Student: The target is a 3'-5' exonuclease from Escherichia coli.

Target sequence: MNHLMIDTETLGTGPDAAIFAIGAVFFDPFTGKLGKQFEKLIDPEDSERNGGTVNAATAIWWAGQSVEARACLRNAEGTELAAVTEFLAFISRNMHDESPGKALTVWCKGASFDFPILKSAITRTVGEKSIPWCYWDERCARPLIDMA

Starting minibinder: SSARRRKGIRAAFIAFLLLVVLHFNLRHFSGRPPKILSLDVKEDDSGNYTFTVKAENVDPEAFEAAMERFRRAFEEYLRDRGDDDSDFRRRFR

Backbone model:
Amino acid sequence: MNHLMIDTETLGTGPDAAIFAIGAVFFDPFTGKLGKQFEKLIDPEDSERNGGTVNAATAIWWAGQSVEARACLRNAEGTELAAVTEFLAFISRNMHDESPGKALTVWCKGASFDFPILKSAITRTVGEKSIPWCYWDERCARPLIDMA
Amino acid sequence: SSARRRKGIRAAFIAFLLLVVLHFNLRHFSGRPPKILSLDVKEDDSGNYTFTVKAENVDPEAFEAAMERFRRAFEEYLRDRGDDDSDFRRRFR
Repeated sequence: MNHLMIDTETLGTGPDAAIFAIGAVFFDPFTGKLGKQFEKLIDPEDSERNGGTVNAATAIWWAGQSVEARACLRNAEGTELAAVTEFLAFISRNMHDESPGKALTVWCKGASFDFPILKSAITRTVGEKSIPWCYWDERCARPLIDMA
Repeated sequence: SSARRRKGIRAAFIAFLLLVVLHFNLRHFSGRPPKILSLDVKEDDSGNYTFTVKAENVDPEAFEAAMERFRRAFEEYLRDRGDDDSDFRRRFR
């Protein structure tokens, strides 16, 4: 499988937002089969120390969420570097095992939101050259709906 | 383990996966491109999922086949997560 759906949880809306979760799943868009999945929580204070930004309106929005919804923030631990390293290893392992010689296609809900934020996190931790896809491999799912 | 279940794929995330699958499986019908007007995912208290899709310009057989393939794949995904069998259900509409 060479198609990956990605999601992030953030404390901001800017392209350099601090993150506290990365989620991803490989899938085959032709068959609908789901493949390997990845999930890692990140201490948002560590993400901020690396240069991730916190947006006050986003923080207030999270403060208004249920205790259950905020549990991932309270329990988030570990470094952004470790999470990014594990995420990139997850991609590399799947591409080597399941899609040798194929390009990775990445999907997100909002390309102007998720991709800049994730690429910023990779760049500030392991470096821009570690991003395993090109901008032309990026796909946004939201425009596939005429009415959201 | 008594640990809480790990975060799985959220309902909104599942909706976007289905949307991409439909995009790849639907073709022009009657000379017009397929059009997905809305897609909604609901999870009930028992862990069952309901998908509601409104679409235009789709071949009904191709649409049903794509929905069935996704339903089967999603059921396999939920089974592989290790959720409790007593709460493990999938529905597709």

Tutor: None of these binders has been made or tested, so all structures and binding outcomes are computed predictions.

Student: The first round edits the binder with V20Y and K35N. Can you summarise the binding consequence?

Tutor: Greatly reduced binding is predicted, and no reliable bound arrangement emerges. V20, on the binder's first helix, sits against the target's F27 and W107, while K35 only grazes the target's D146. Tyrosine may be too bulky for valine's place, though the two edits aren't separated. The starting design remains the template, the design the next round builds on.

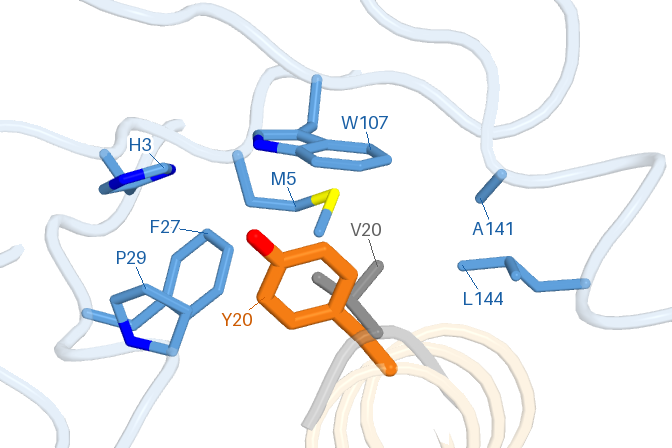
V20Y near the target's F27 and W107, with the old side chain gray, the new one orange and target residues blue. Throughout, dashed lines are the polar contacts of just the one model drawn; the text goes by what most predictions agree on, which may be fewer bonds.

Student: Is R10Y likely to strengthen binding?

Tutor: No, it is probably neutral. On the first helix, R10 forms salt bridges with the target's D7 and E9, whereas tyrosine makes no lasting contact. Arginine also lies near the target's positive K109, so repulsion may offset its attraction. The template keeps R10.

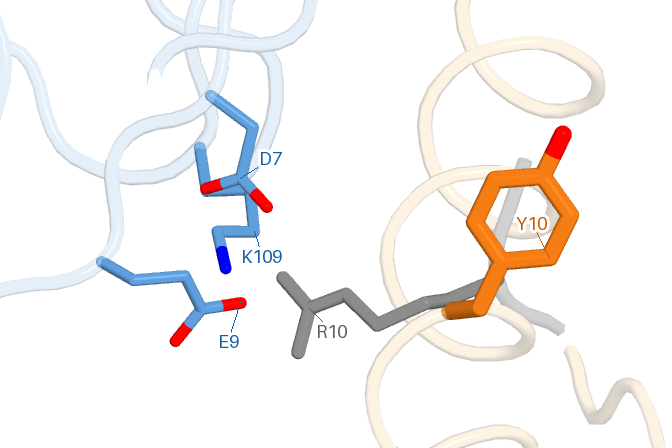
R10Y with the target's D7, E9 and K109.

Student: Could K7H with V21I boost affinity?

Tutor: No, predicted binding stays level. Either residue at loop position 7 only brushes the target's E39. V21 rests on the target's P29 and G32, and isoleucine on F27 and G32, as the binder shifts. That looks like an even exchange of packing, and neither edit is kept.

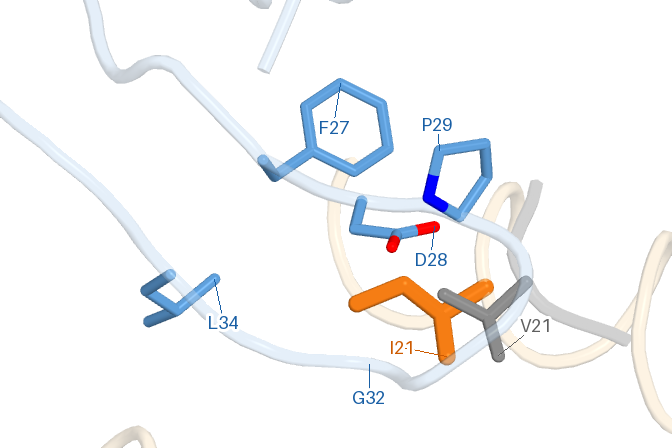
V21I with the target's F27, P29 and G32.

Student: What do F13L and L17T together do to binding?

Tutor: They enhance it in the prediction, giving a new template. Both lie on the first helix, facing the target's strands. F13 contacts the target's M5, I6, D7 and V25; leucine keeps the first three and trades V25 for G23 and A24. Position 17 moves from the target's M5, V25 and F27 to F27 and L34. The binder shifts, and its F16 leaves the target's A141 and R142. Smaller side chains may let the helix settle better, but neither edit can be credited alone.

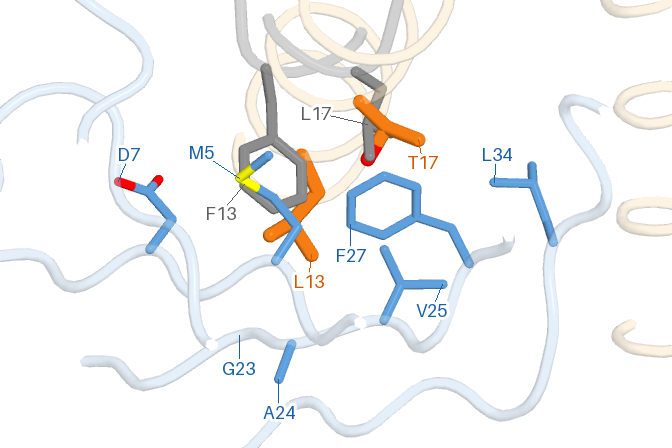
F13L and L17T with the target's M5, G23, A24, F27 and L34.

Student: Is R81E likely to tighten binding?

Tutor: No, it is probably neutral, and it isn't kept. Both side chains, on the second helix, hardly reach the target's Q37, which may be why reversing the charge matters so little.

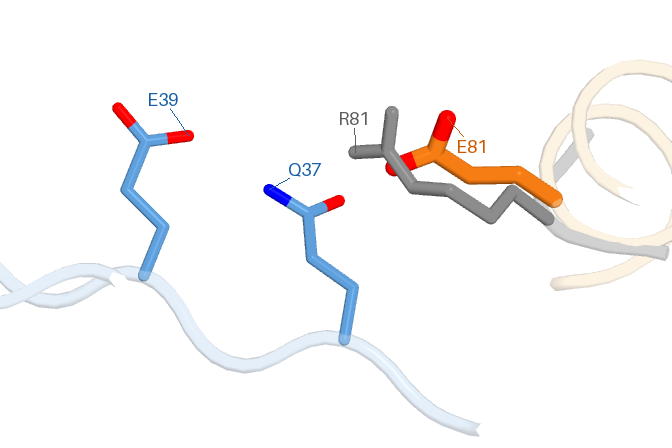
R81E with the target's Q37 and E39.

Student: Could A12R raise affinity?

Tutor: Yes, it likely does, and it joins the template. Alanine, on the first helix, only skims the target's D7. Arginine forms salt bridges with D7 and E9 and hydrogen-bonds to the backbone of the target's T8. A long, positive side chain seems well matched to this acidic patch. The binder's nearby loop also rearranges: R6 engages the target's E9 and W61, and R4 bonds to Q65, while S1 and R5 lose contacts.

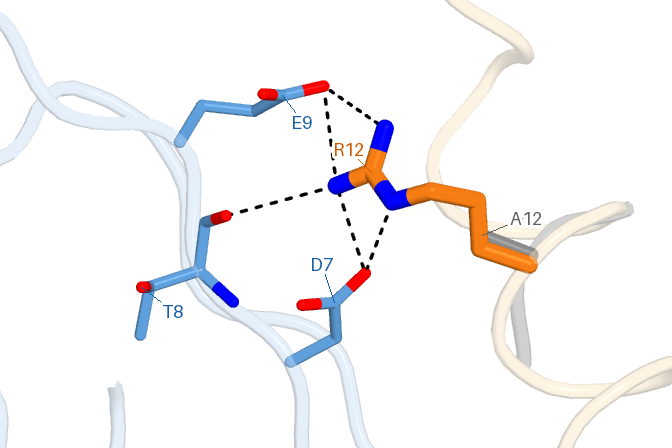
A12R with the target's D7, T8 and E9.

Student: How would you sum up R12N with L19A?

Tutor: Reduced binding is predicted, so the template stands. Asparagine hydrogen-bonds to the target's D7 but cannot form salt bridges, and the binder's R4 and R6 lose their new contacts. Further along the helix, L19 covers the target's A141, L144 and I145, while alanine reaches only I145. Lost charge pairing and lost hydrophobic contact could both contribute.

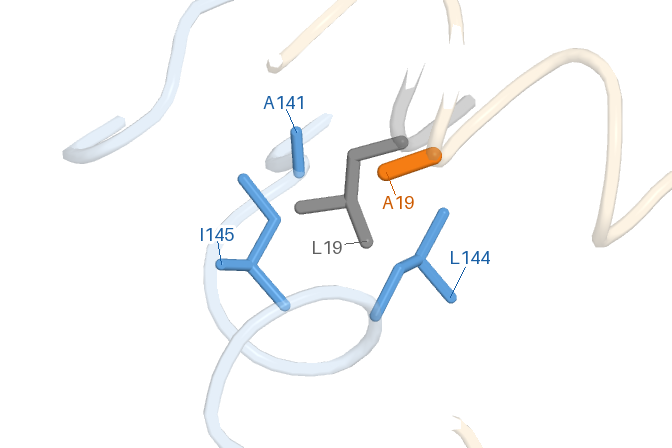
L19A with the target's A141, L144 and I145.

Student: Are K7N and R69Q likely to strengthen binding?

Tutor: No, the pair is probably neutral and isn't adopted. K7 scarcely meets the target's E9, and asparagine has no stable partner. On the second helix, glutamine keeps R69's contact with the target's T31 and adds hydrogen bonds to the backbone of F30 and T31. Such bonds may gain little over bonds to water.

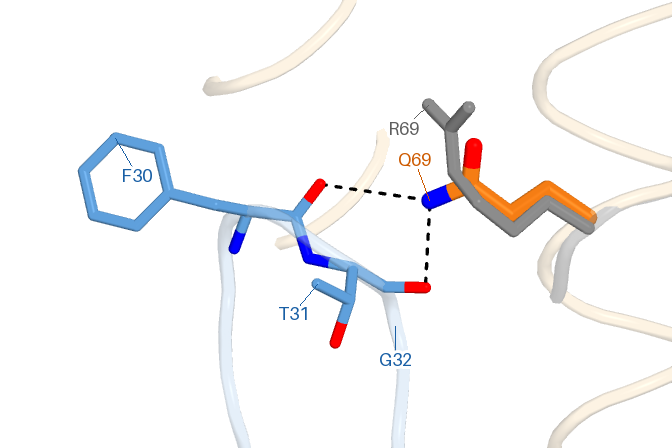
R69Q with the target's F30, T31 and G32.

Student: Could I9Y with Y77K boost affinity?

Tutor: No, they likely reduce it, and both are dropped. On the first helix, I9 nestles among the target's D7, T8, A21, I22, G23 and E39. Tyrosine bonds to the backbone of D7 and G23 but loses much of that packing, and the binder's R4 and R6 contacts are lost. On the second helix, Y77 lies against the target's L34 and Q37, hydrogen-bonding to the latter; lysine keeps L34 but exchanges Q37 for a bond to G35's backbone. The new hydrogen bonds apparently don't repay the losses.

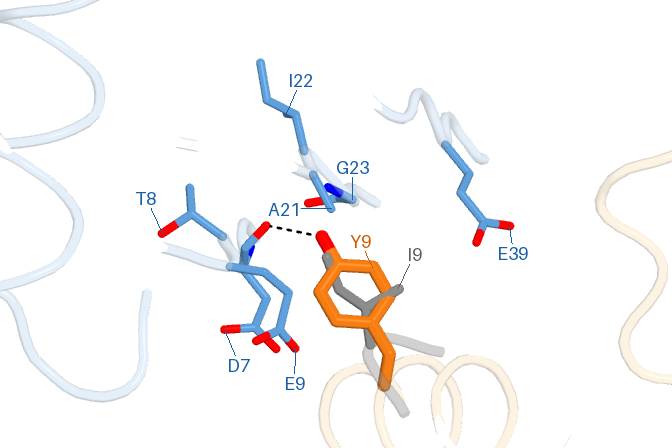
I9Y with the target's D7, A21, I22, G23 and E39.

Student: What is the binding consequence of F16N with T17V?

Tutor: Enhanced binding is predicted, and both enter the template. Valine keeps threonine's contacts with the target's F27 and L34 and adds M5. Replacing a hydroxyl with a methyl plausibly suits these oily neighbours. Asparagine touches the target's M5 and K109, just as F16 does, so the ring seems dispensable. Which edit matters more is unresolved.

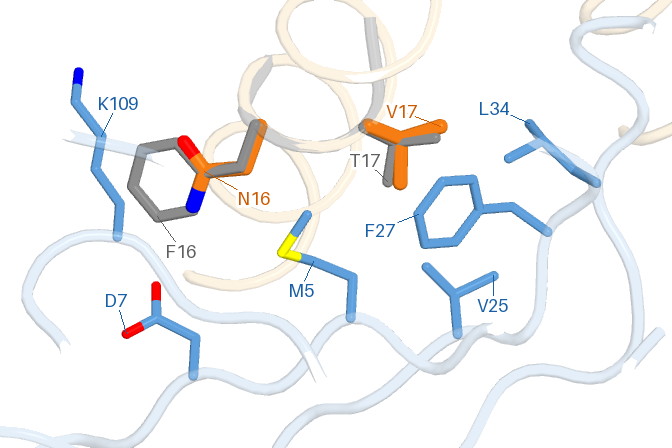
T17V and F16N with the target's M5, F27, L34 and K109.

Student: Is F24H likely to improve binding?

Tutor: No, it is probably neutral, so F24 stays. At this first-helix position, both residues lie against the target's P29, F30 and W107. Histidine is more polar, but its flat ring seems an adequate substitute.

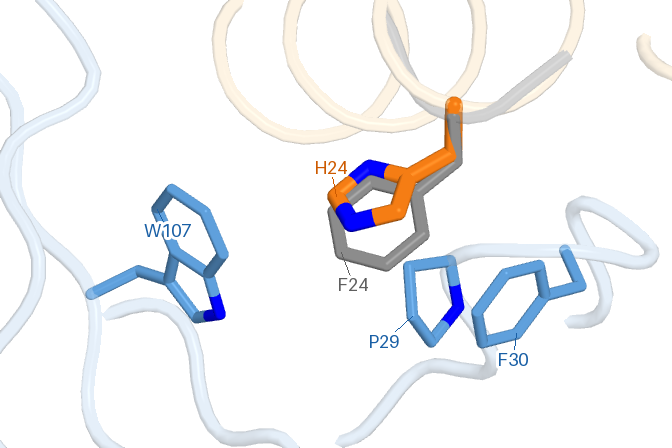
F24H with the target's P29, F30 and W107.

Student: Could L13R with F24I increase affinity?

Tutor: No, they likely lower it, and the template is unchanged. Arginine forms salt bridges with the target's D7 and E39 but gives up leucine's packing with M5 and I6, and the binder's R4 and R6 lose contacts. Isoleucine at 24 loses the target's W107. Either edit could be responsible, so extra salt bridges are no guarantee of a gain.

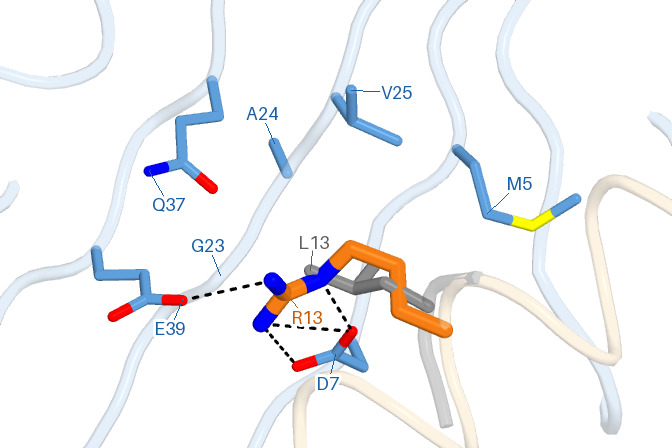
L13R with the target's M5, D7, V25 and E39.

Student: How would you summarise R69K?

Tutor: Binding is predicted to be unaltered, and the edit isn't kept. In this template, R69 only grazes the target's F30 and T31. Lysine bonds to F30's backbone and rests on T31, but as with glutamine, extra contact here brings no evident benefit.

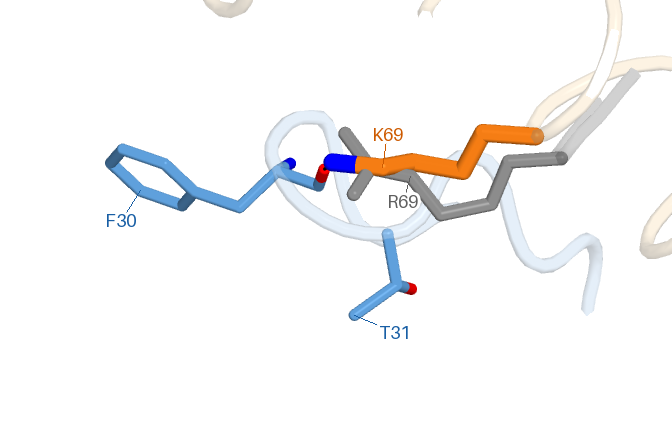
R69K with the target's F30 and T31.

Student: Are P34F and A65Q likely to strengthen binding?

Tutor: No, they are probably neutral, and neither is retained. Position 34 is in a binder loop and 65 on the second helix. Neither has a consistent target contact before or after, which fits the outcome.

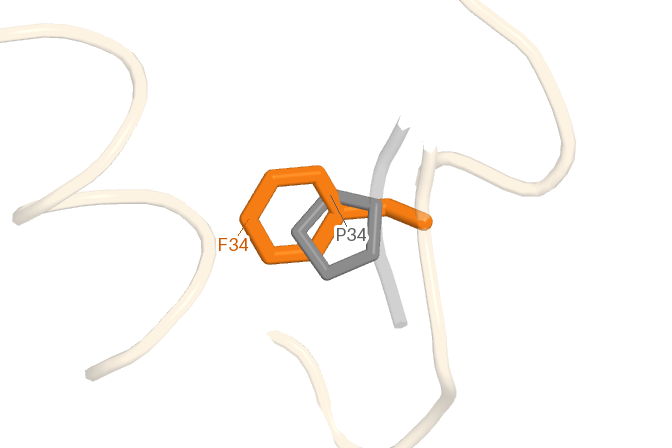
P34F, with no target residue close enough to be drawn.

Student: Could F74L with R81K boost affinity?

Tutor: No, binding likely stays level, and the template holds. F74 leans on the target's L34, which leucine hardly reaches, and lysine loses R81's faint contact with the target's Q37. These second-helix contacts appear to contribute little.

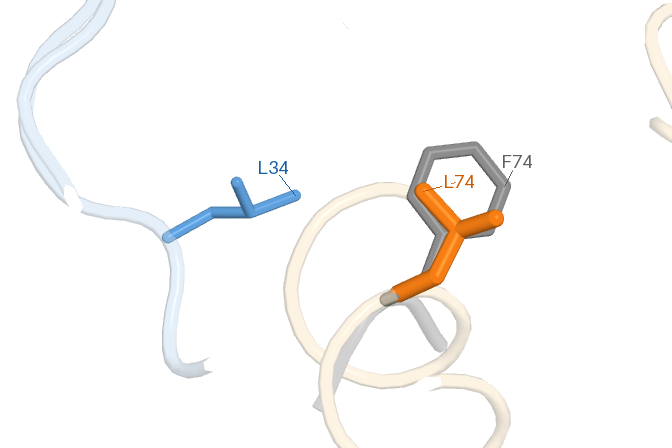
F74L with the target's L34.

Student: What is the consequence of F24L with L39K?

Tutor: Reduced binding is predicted, so both are set aside. Leucine at 24 keeps the target's P29 but loses F30 and W107, and the binder's N25 loses its bond to P29's backbone. On a binder strand, L39 just brushes the target's I145, whereas lysine brings positive charge near the target's K109. Poorer packing and repulsion are both plausible causes.

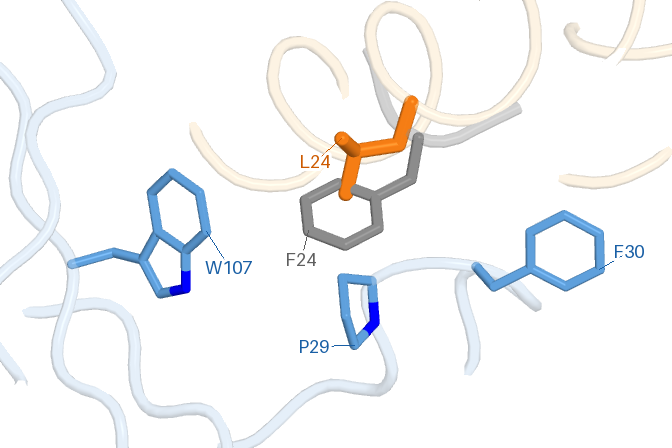
F24L with the target's P29, F30 and W107.

Student: Are V17A and S38N likely to strengthen binding?

Tutor: No, they probably weaken it, and they aren't kept. Valine spans the target's M5, F27 and L34, but alanine reaches only F27. On the binder's strand, asparagine loses just S38's slight contact with the target's I145. An underfilled hydrophobic site at 17 seems the likelier cause, though that edit isn't isolated.

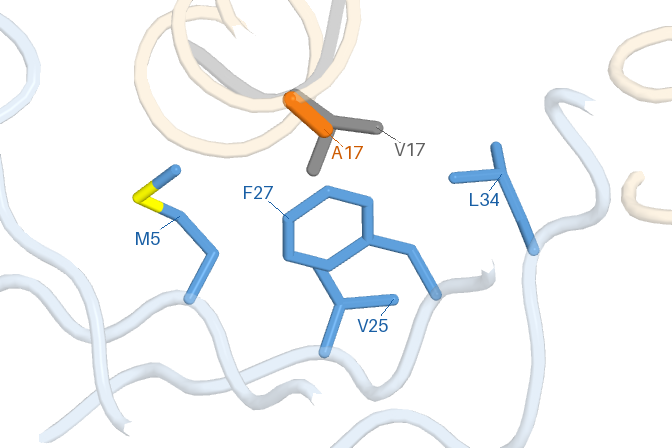
V17A with the target's M5, F27 and L34.

Student: Which design comes out best overall?

Tutor: The template carrying A12R, F13L, F16N and L17V, the last by way of threonine. It is predicted to bind far better than the starting design, with a confidently modelled interface.

Final sequence: SSARRRKGIRARLIANVLLVVLHFNLRHFSGRPPKILSLDVKEDDSGNYTFTVKAENVDPEAFEAAMERFRRAFEEYLRDRGDDDSDFRRRFR

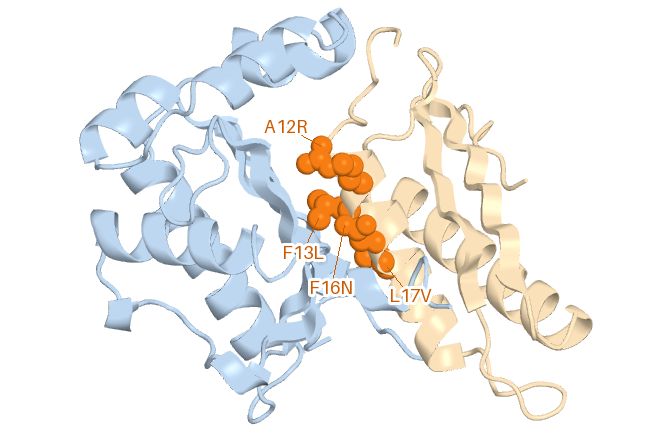
The final complex, with the target pale blue, the binder pale orange and side chains that differ from the start as orange spheres.

Student: So what does this target want from a binder?

Tutor: The predictions favor an interface carried mainly by the first helix. They favor arginine at binder position 12, facing the target's acidic D7 and E9, with R6 also reaching E9. Along the target's strands they favor moderately sized aliphatic side chains: I9 near G23, L13 by M5 and A24, V17 between M5, F27 and L34, and V20 against F27 and W107. Position 16 accepts a polar asparagine. L19 covers the target's L144 and I145, and position 24 seems to want a flat ring against P29, F30 and W107. Beyond that helix, the binder's I36 pairs its backbone with the target's D146, and Y77 meets L34 and Q37.

The changes to avoid all come from paired edits, so each is a suspect only: tyrosine at 9 or 20, asparagine at 12, arginine at 13, alanine at 17 or 19, leucine or isoleucine at 24, and lysine at 39 or 77. The predictions favor filling the hydrophobic sites without crowding them and placing positive charge by the target's acids, away from its K109.